Nanobody variants against a Staphylococcaceae VOC family protein

A tryptophan on a helix is the most distinctive residue of this site on the target, a VOC family protein from Staphylococcaceae. All structures and effects on binding described here come from computation, with none measured in the lab.

Target sequence: MKVTNLRLLTNNYQTMFHFYNDKLKLECMYGDLDSNYADFKFGDIYLSLFNKKAMMSVLNFKENDEFKNFQQAIIIKVDDLHATYDYVSKITNIITKPTERIEWGINCFHIVDPDENILEFYTDI

Starting nanobody: QLQLVESGGGLVQAGGSMRLSCAASRNTRGSDVGWHRQAPGKQRELVAKIIADFPSYADSVKGRFTISRDNTKNTVYLQMNSLKVEDTAVYYCAAFNGHSRSTYWGQGTQVTVSS

Computed backbone of the complex, before any changes:
């Protein structure tokens, strides 16, 4: 398995875009100041910005007080999603079950770690 | 693989309204879907885009254009109001897949705004 993205969740997308694009001058691979999502080249992975409410809506996360603490998601590509799910489901609660996100070309599921960081495990469809 | 088909273009008088449709061959709710336009002799420019239910717009169209989606029809709409002659262009639908870094383009639909 390998990390492919560090996704930062933000309610302040334009300010965050300005910081990474204009101040830190990271190479922007997708998105702009007026977007809701951006990818910056970040070594061998991407640093992603995503409007928090947009991501929660797309992934069908239930809107409640737990969402106010989410600041990031770690995006992890695995070779066998169902084997990973079978293992992970024995050790912690699943936030979202394996679901095909055909629009992204992936199958994925989600957990949170004990400090409420989101982990997305995915494979290509 | 993903196919996008634009429709709804045509001739309209300045001050008029028109709605463009972008029909996708599958659900695009999680993709960044947008409208670009290219006027004769000019470069293609972003007009509007939407991910989930969160739109964004180019400054030149804010307040006049509205992007929206109908997930039951796999269709993204661009409602264009208060049209100006400057809005005359071929309008293209595009979808971006963040995991593959692929952009899918439609064939375009002509919008002509007459004075």
């Amino acid at each position: 398995m390998k990390v492919t993205n560090l996704r930062l969740l933000t309610n302040n997308y334009q300010t965050m875009f300005h910081f990474y694009n204009d101040k830190l001058k990271l190479e922007c691979m997708y998105g702009d100041l007026d977007s809701n999502y951006a990818d910056f080249k970040f070594g061998d992975i991407y640093l992603s910005l995503f409007n928090k409410k947009a991501m929660m809506s797309v992934l069908n996360f239930k809107e409640n007080d737990e969402f106010k603490n989410f600041q990031q998601a770690i995006i992890i590509k695995v070779d066998d999603l169902h084997a990973t799910y079978d293992y992970v489901s024995k050790i912690t609660n699943i936030i979202t079950k394996p679901t095909e996100r055909i629009e992204w070309g992936i199958n994925c599921f989600h957990i949170v770690d004990p400090d409420e960081n989101i982990l997305e495990f995915y494979t290509d469809i | 693989q993903l196919q996008l088909v634009e429709s709804g273009g045509g001739l309209v008088q300045a001050g008029g309204s028109m709605r463009l449709s972008c029909a996708a061959s599958r659900n695009t709710r999680g993709s960044d879907v947008g409208w670009h336009r290219q006027a004769p002799g000019k470069q293609r420019e972003l007009v509007a885009k939407i991910i989930a239910d969160f739109p964004s717009y180019a400054d030149s169209v804010k307040g006049r254009f509205t992007i929206s989606r109908d997930n039951t029809k796999n269709t993204v709409y661009l409602q264009m109001n208060s049209l100006k002659v400057e809005d005359t262009a071929v309008y293209y639908c595009a979808a971006f897949n963040g995991h593959s870094r692929s952009t899918y383009w439609g064939q375009g639909t002509q919008v002509t705004v007459s004075s």

Residues are numbered sequentially along each chain, not by an antibody scheme. Each candidate is made from the parent, the best design so far, and compared with it.

1. F54T replaces an aromatic ring in CDR2 with a small polar side chain. The starting design has no reliable pose, so the contacts of F54 are unknown. The candidate ranks lower and is dropped. Its own pose is also uncertain, leaving the loss unexplained.

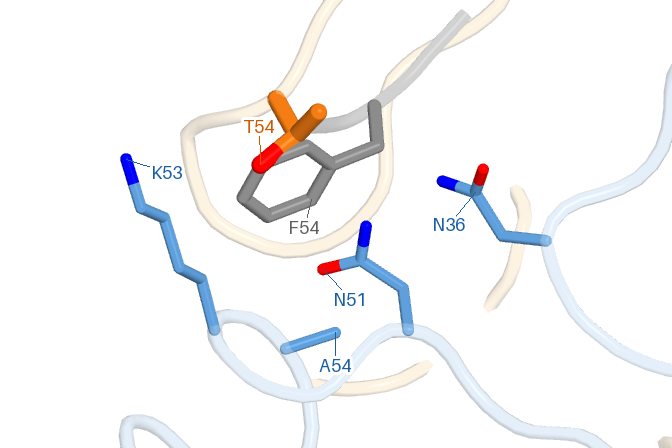
F54T is shown with the old side chain in gray, the new one in orange, and target N36, N51, K53 and A54 in blue. Throughout, dashed lines are the polar contacts of just the one model drawn; the text goes by what most predictions agree on, which may be fewer bonds.

2. F96L exchanges a CDR3 phenylalanine, whose partners are likewise unknown, for leucine. This candidate is predicted to bind worse. It cannot be placed reliably either, so a preference for a ring here is only a guess.

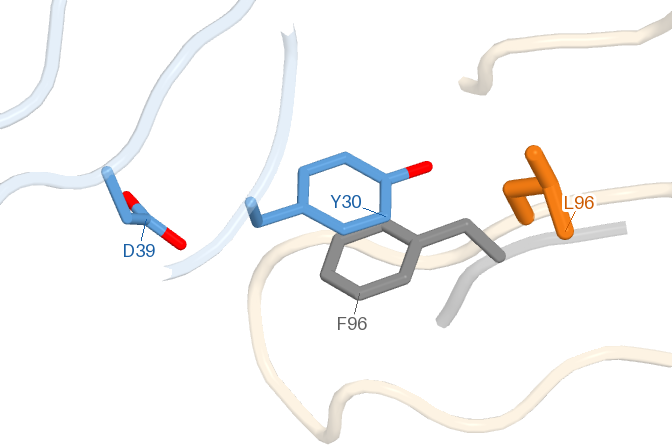
F96L is shown with target Y30 and D39.

3. A52M lengthens a small CDR2 side chain that has no assignable contacts. By the model, the result is less likely to bind. No dependable pose emerges to suggest why.

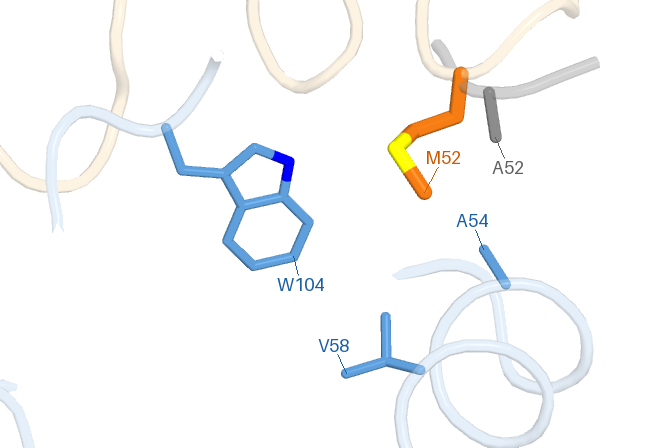
A52M appears with target A54, V58 and W104.

4. S56N swaps a hydroxyl for an amide at another CDR2 position with undetermined contacts. The ranking is about the same and the pose remains unresolved. The starting design is still the parent.

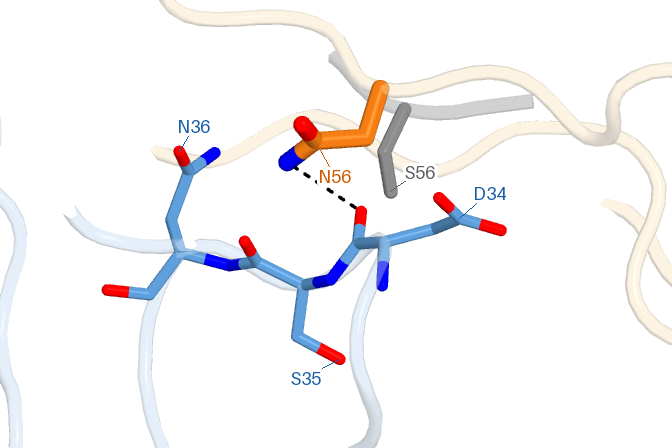
S56N is drawn with target D34, S35 and N36.

5. F96Y adds a hydroxyl to the CDR3 ring, which has no established contacts in the parent. The candidate ranks far higher and becomes the parent. The complex now has a well-defined pose, in which binder Y96 rests against target Y30 and Y37 and hydrogen bonds to target D39. Tyrosine probably suits this spot because it offers both a ring for the aromatic neighbors and a donor for the carboxylate. Phenylalanine supplies only the ring, and leucine neither.

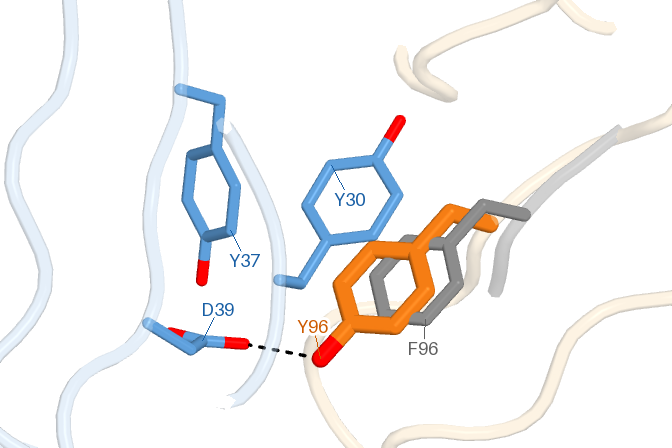
F96Y is shown with target Y30, Y37 and D39.

6. G30M puts a long side chain on a CDR1 glycine whose backbone hydrogen bonds to target W104. The mutation is expected to reduce affinity sharply and is discarded. The nanobody no longer has a reliable pose, possibly because methionine cannot fit where the loop approaches the target helix.

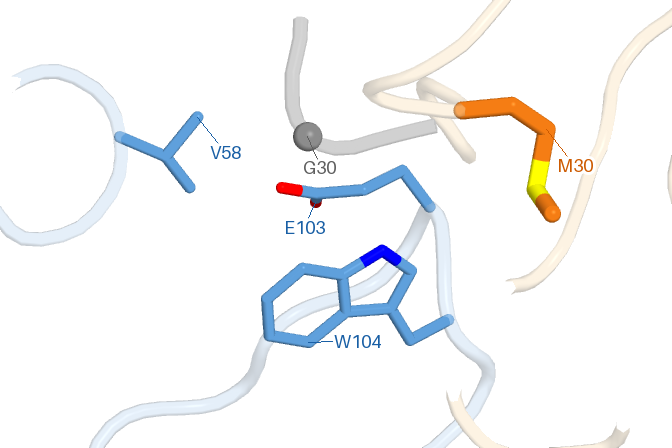
G30M is overlaid on the parent's pose, with target V58, E103 and W104.

7. H99L alters a CDR3 histidine that lies against target W104, I106 and Y122 and hydrogen bonds to target E120. Predicted binding is worse. Leucine keeps the packing but cannot bond to E120, and binder R101 also loses its hydrogen bond to target N5. The position seems to need a polar group as well as bulk.

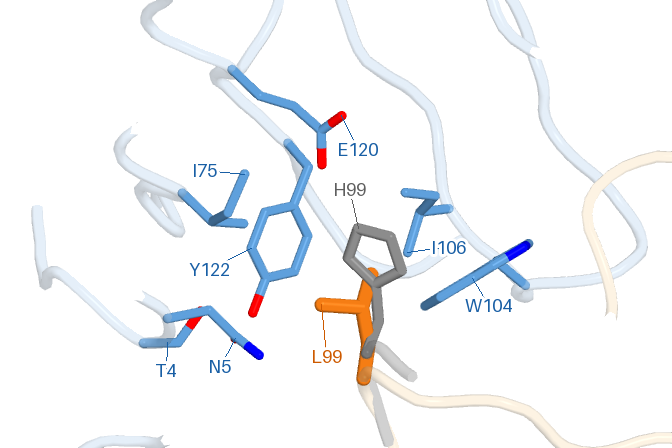
H99L appears with target residues including N5, W104, I106, E120 and Y122.

8. G30D introduces a negative charge at the glycine that bonds through its backbone to target W104. This candidate ranks lower. Aspartate touches target V58 and W104 and forms a salt bridge with the target's R101, but it lacks the backbone bond and sits near the like charge of target E103. Elsewhere, the binder's own R101 gains a hydrogen bond to the backbone of target T4, while binder A52 leaves target A54. The lost bond and the repulsion may outweigh the gains.

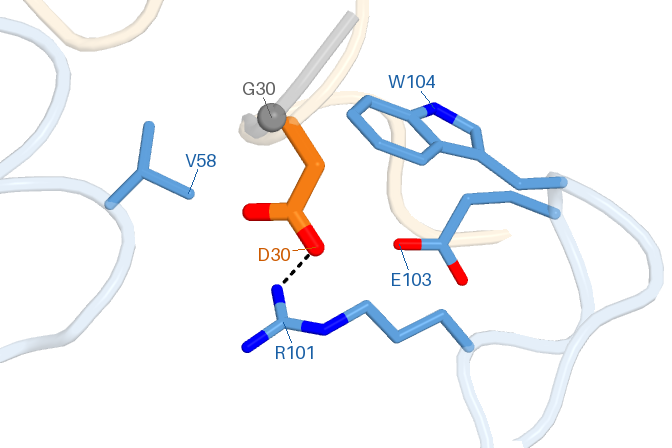
G30D is drawn with target V58, R101, E103 and W104.

9. G30T places a neutral, branched side chain at the same backbone contact with target W104. The model rates it less likely to bind. Threonine meets target V58, R101 and W104 and hydrogen bonds to target E103. Binder S31 gains a bond to W104, and binder R101 gains one to the backbone of target T4. As with aspartate, however, the original backbone bond is gone, suggesting that bulk here pushes the loop out of its preferred position.

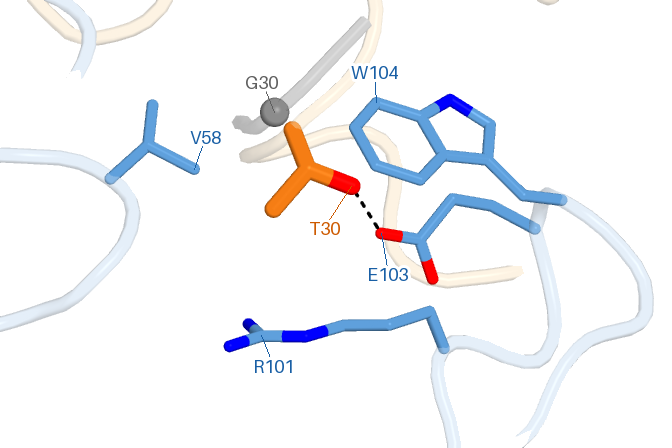
G30T is shown with target V58, R101, E103 and W104.

10. R101K keeps the charge of the binder's CDR3 arginine, which hydrogen bonds to target N5 and leans on target Y46. Expected affinity is essentially unchanged, so the parent stays. Lysine retains both contacts and also reaches target D39, while binder A52 loses touch with target A54. The two basic side chains appear interchangeable here.

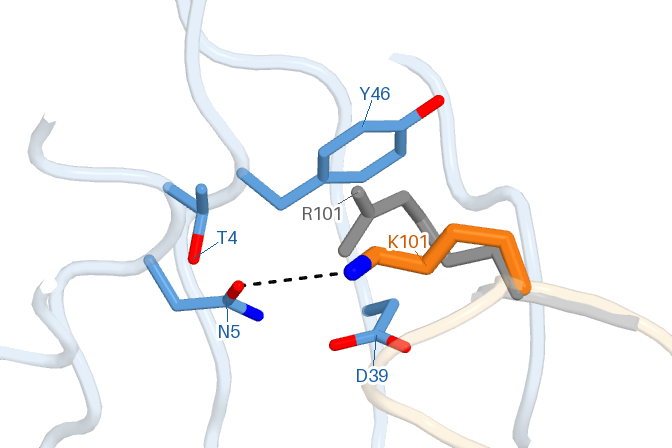
Binder R101K appears with target T4, N5, D39 and Y46.

11. S31L replaces a CDR1 serine that hydrogen bonds to the backbone of target E103. The candidate is predicted to bind better, making S31L+F96Y the parent. Leucine gives up that bond and packs against E103 instead. Binder K49 gains a hydrogen bond to target Y30, and binder A52 parts from target A54. The benefit may come from covering the nonpolar stem of the glutamate, from a small shift across the interface, or from both.

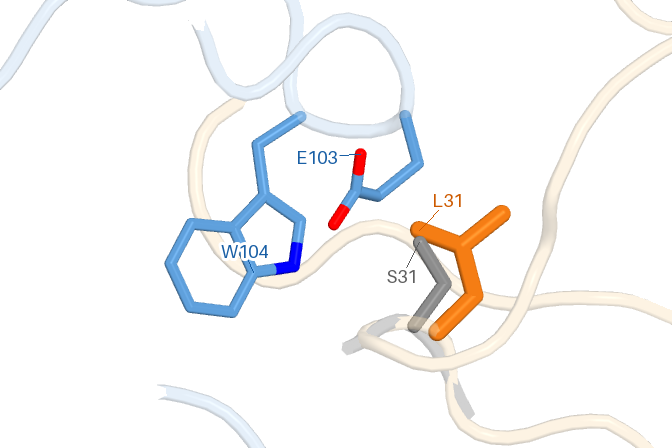
S31L is drawn with target E103 and W104.

12. H99L is now made in the new parent, where the histidine contacts target W104 and I106 and still bonds to target E120. The candidate ranks far lower and is dropped. Its pose is too uncertain to read contacts from, but the loss in both backgrounds supports the inference that the E120 bond matters.

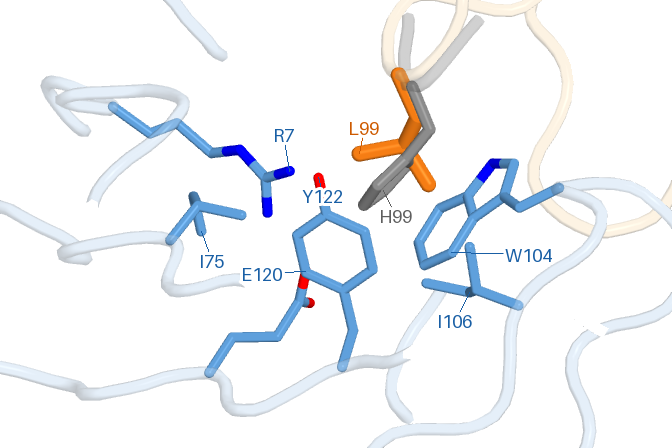
H99L is overlaid on the parent's pose, with target residues including W104, I106, E120 and Y122.

13. G98I adds a branched hydrophobic side chain to a CDR3 glycine that only grazes target N5, Y37 and D39. The mutation is expected to enhance affinity and is carried forward, giving the parent S31L+F96Y+G98I. Isoleucine nestles among target R7, Y37, F50 and W104, and its backbone hydrogen bonds to R7. Binder I51 also comes into contact with target V58. The new side chain probably fills a largely aromatic hollow that glycine leaves empty.

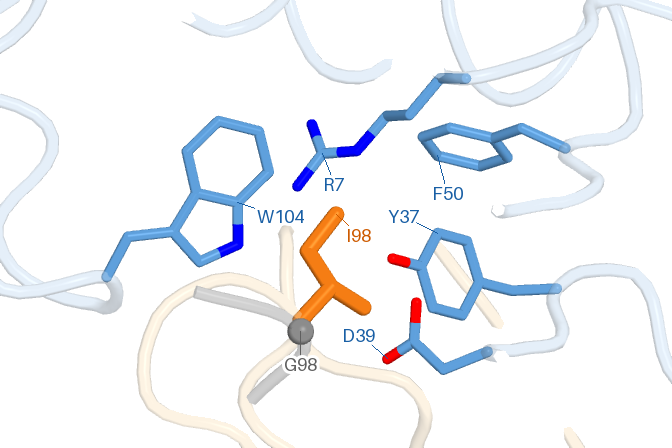
G98I is shown with target R7, Y37, D39, F50 and W104.

14. L31Y substitutes an aromatic ring for the leucine resting on target E103. By the model, binding becomes less likely, and leucine stays. Tyrosine still packs against E103 and adds a hydrogen bond to its backbone, but binder I51 loses contact with target V58. Serine makes that kind of bond too, so the fit of leucine seems to count for more than the bond does.

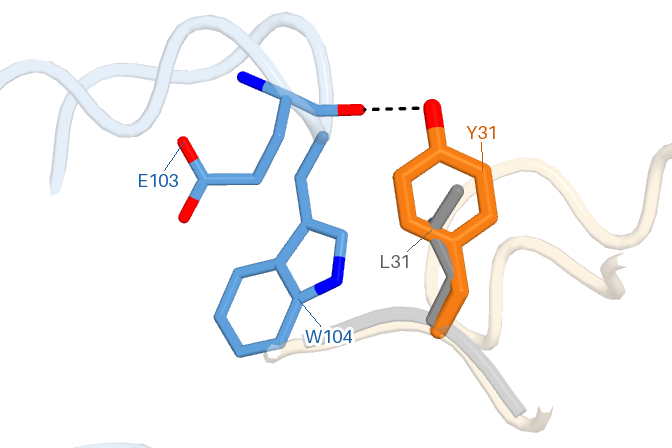
L31Y appears with target E103 and W104.

15. G30S gives a small polar side chain to the glycine whose backbone bonds to target W104. The candidate ranks about level with the parent and is not adopted. Serine preserves that bond, touches target E103 and W104, and hydrogen bonds to E103 through both backbone and side chain. Binder N27 and R29 also reach E103, and binder I51 reaches target N36. Serine is apparently small enough to be tolerated, though the extra contacts bring no clear predicted gain.

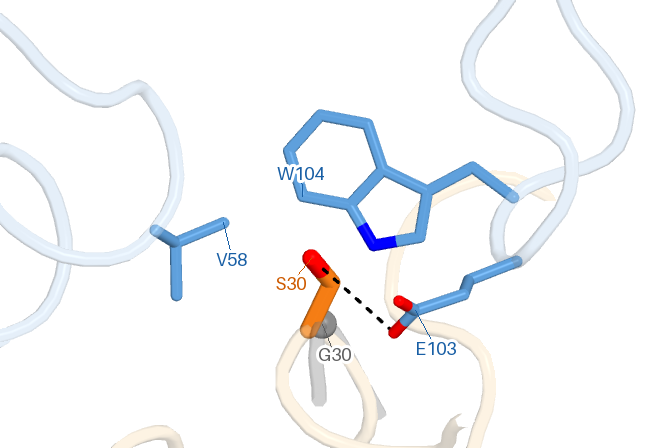
G30S is drawn with target V58, E103 and W104.

16. R101H shortens the binder arginine, which in this parent simply lies against target Y46. Predicted binding hardly changes, and the parent is retained. Histidine keeps the Y46 contact and adds a hydrogen bond to target D39. Arginine, lysine and histidine all touch Y46, which may be most of what this position contributes.

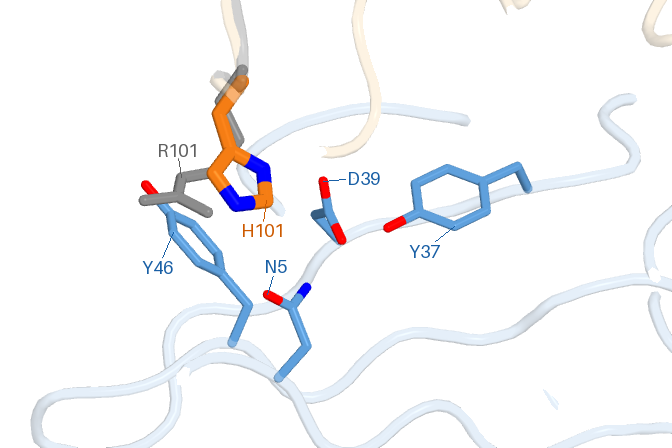
Binder R101H is shown with target N5, Y37, D39 and Y46.

The best design of the series is S31L+F96Y+G98I, which ranks far above the start and has a confidently predicted interface.

Final sequence: QLQLVESGGGLVQAGGSMRLSCAASRNTRGLDVGWHRQAPGKQRELVAKIIADFPSYADSVKGRFTISRDNTKNTVYLQMNSLKVEDTAVYYCAAYNIHSRSTYWGQGTQVTVSS

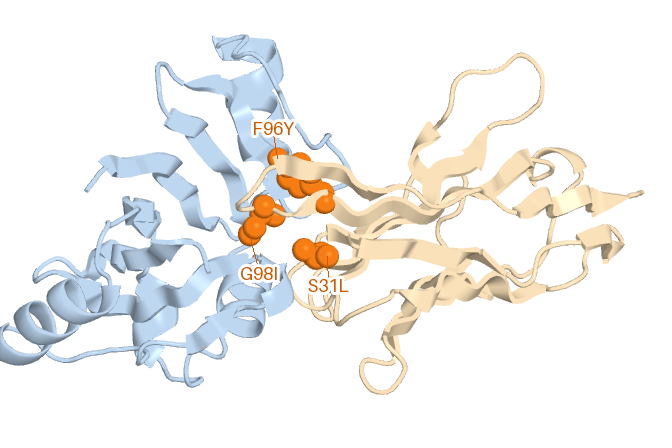
The whole final complex shows the target in pale blue and the binder in pale orange, with the side chains changed by S31L+F96Y+G98I as orange spheres.

Against this target, the predictions favor an interface centered on CDR3. Binder position 96 does best with tyrosine, which pairs aromatic packing on target Y30 and Y37 with a hydrogen bond to D39. Position 98 benefits from a hydrophobic isoleucine among target Y37, F50 and W104, and position 99 from a histidine that both touches W104 and bonds to target E120. Binder position 101 accepts arginine, lysine or histidine.

In CDR1, the predictions favor glycine or serine at position 30, preserving the backbone bond to target W104, and leucine at 31 against target E103. In the final model, CDR2 adds support: binder K49 bonds to target Y30 and S35, binder I51 meets target F50 and V58, and binder F54 lies along target K53, A54 and S57. The substitutions to avoid, by the model, are methionine, aspartate or threonine at binder position 30, tyrosine in place of leucine at 31, methionine at 52, threonine at 54, and leucine at 96 or 99.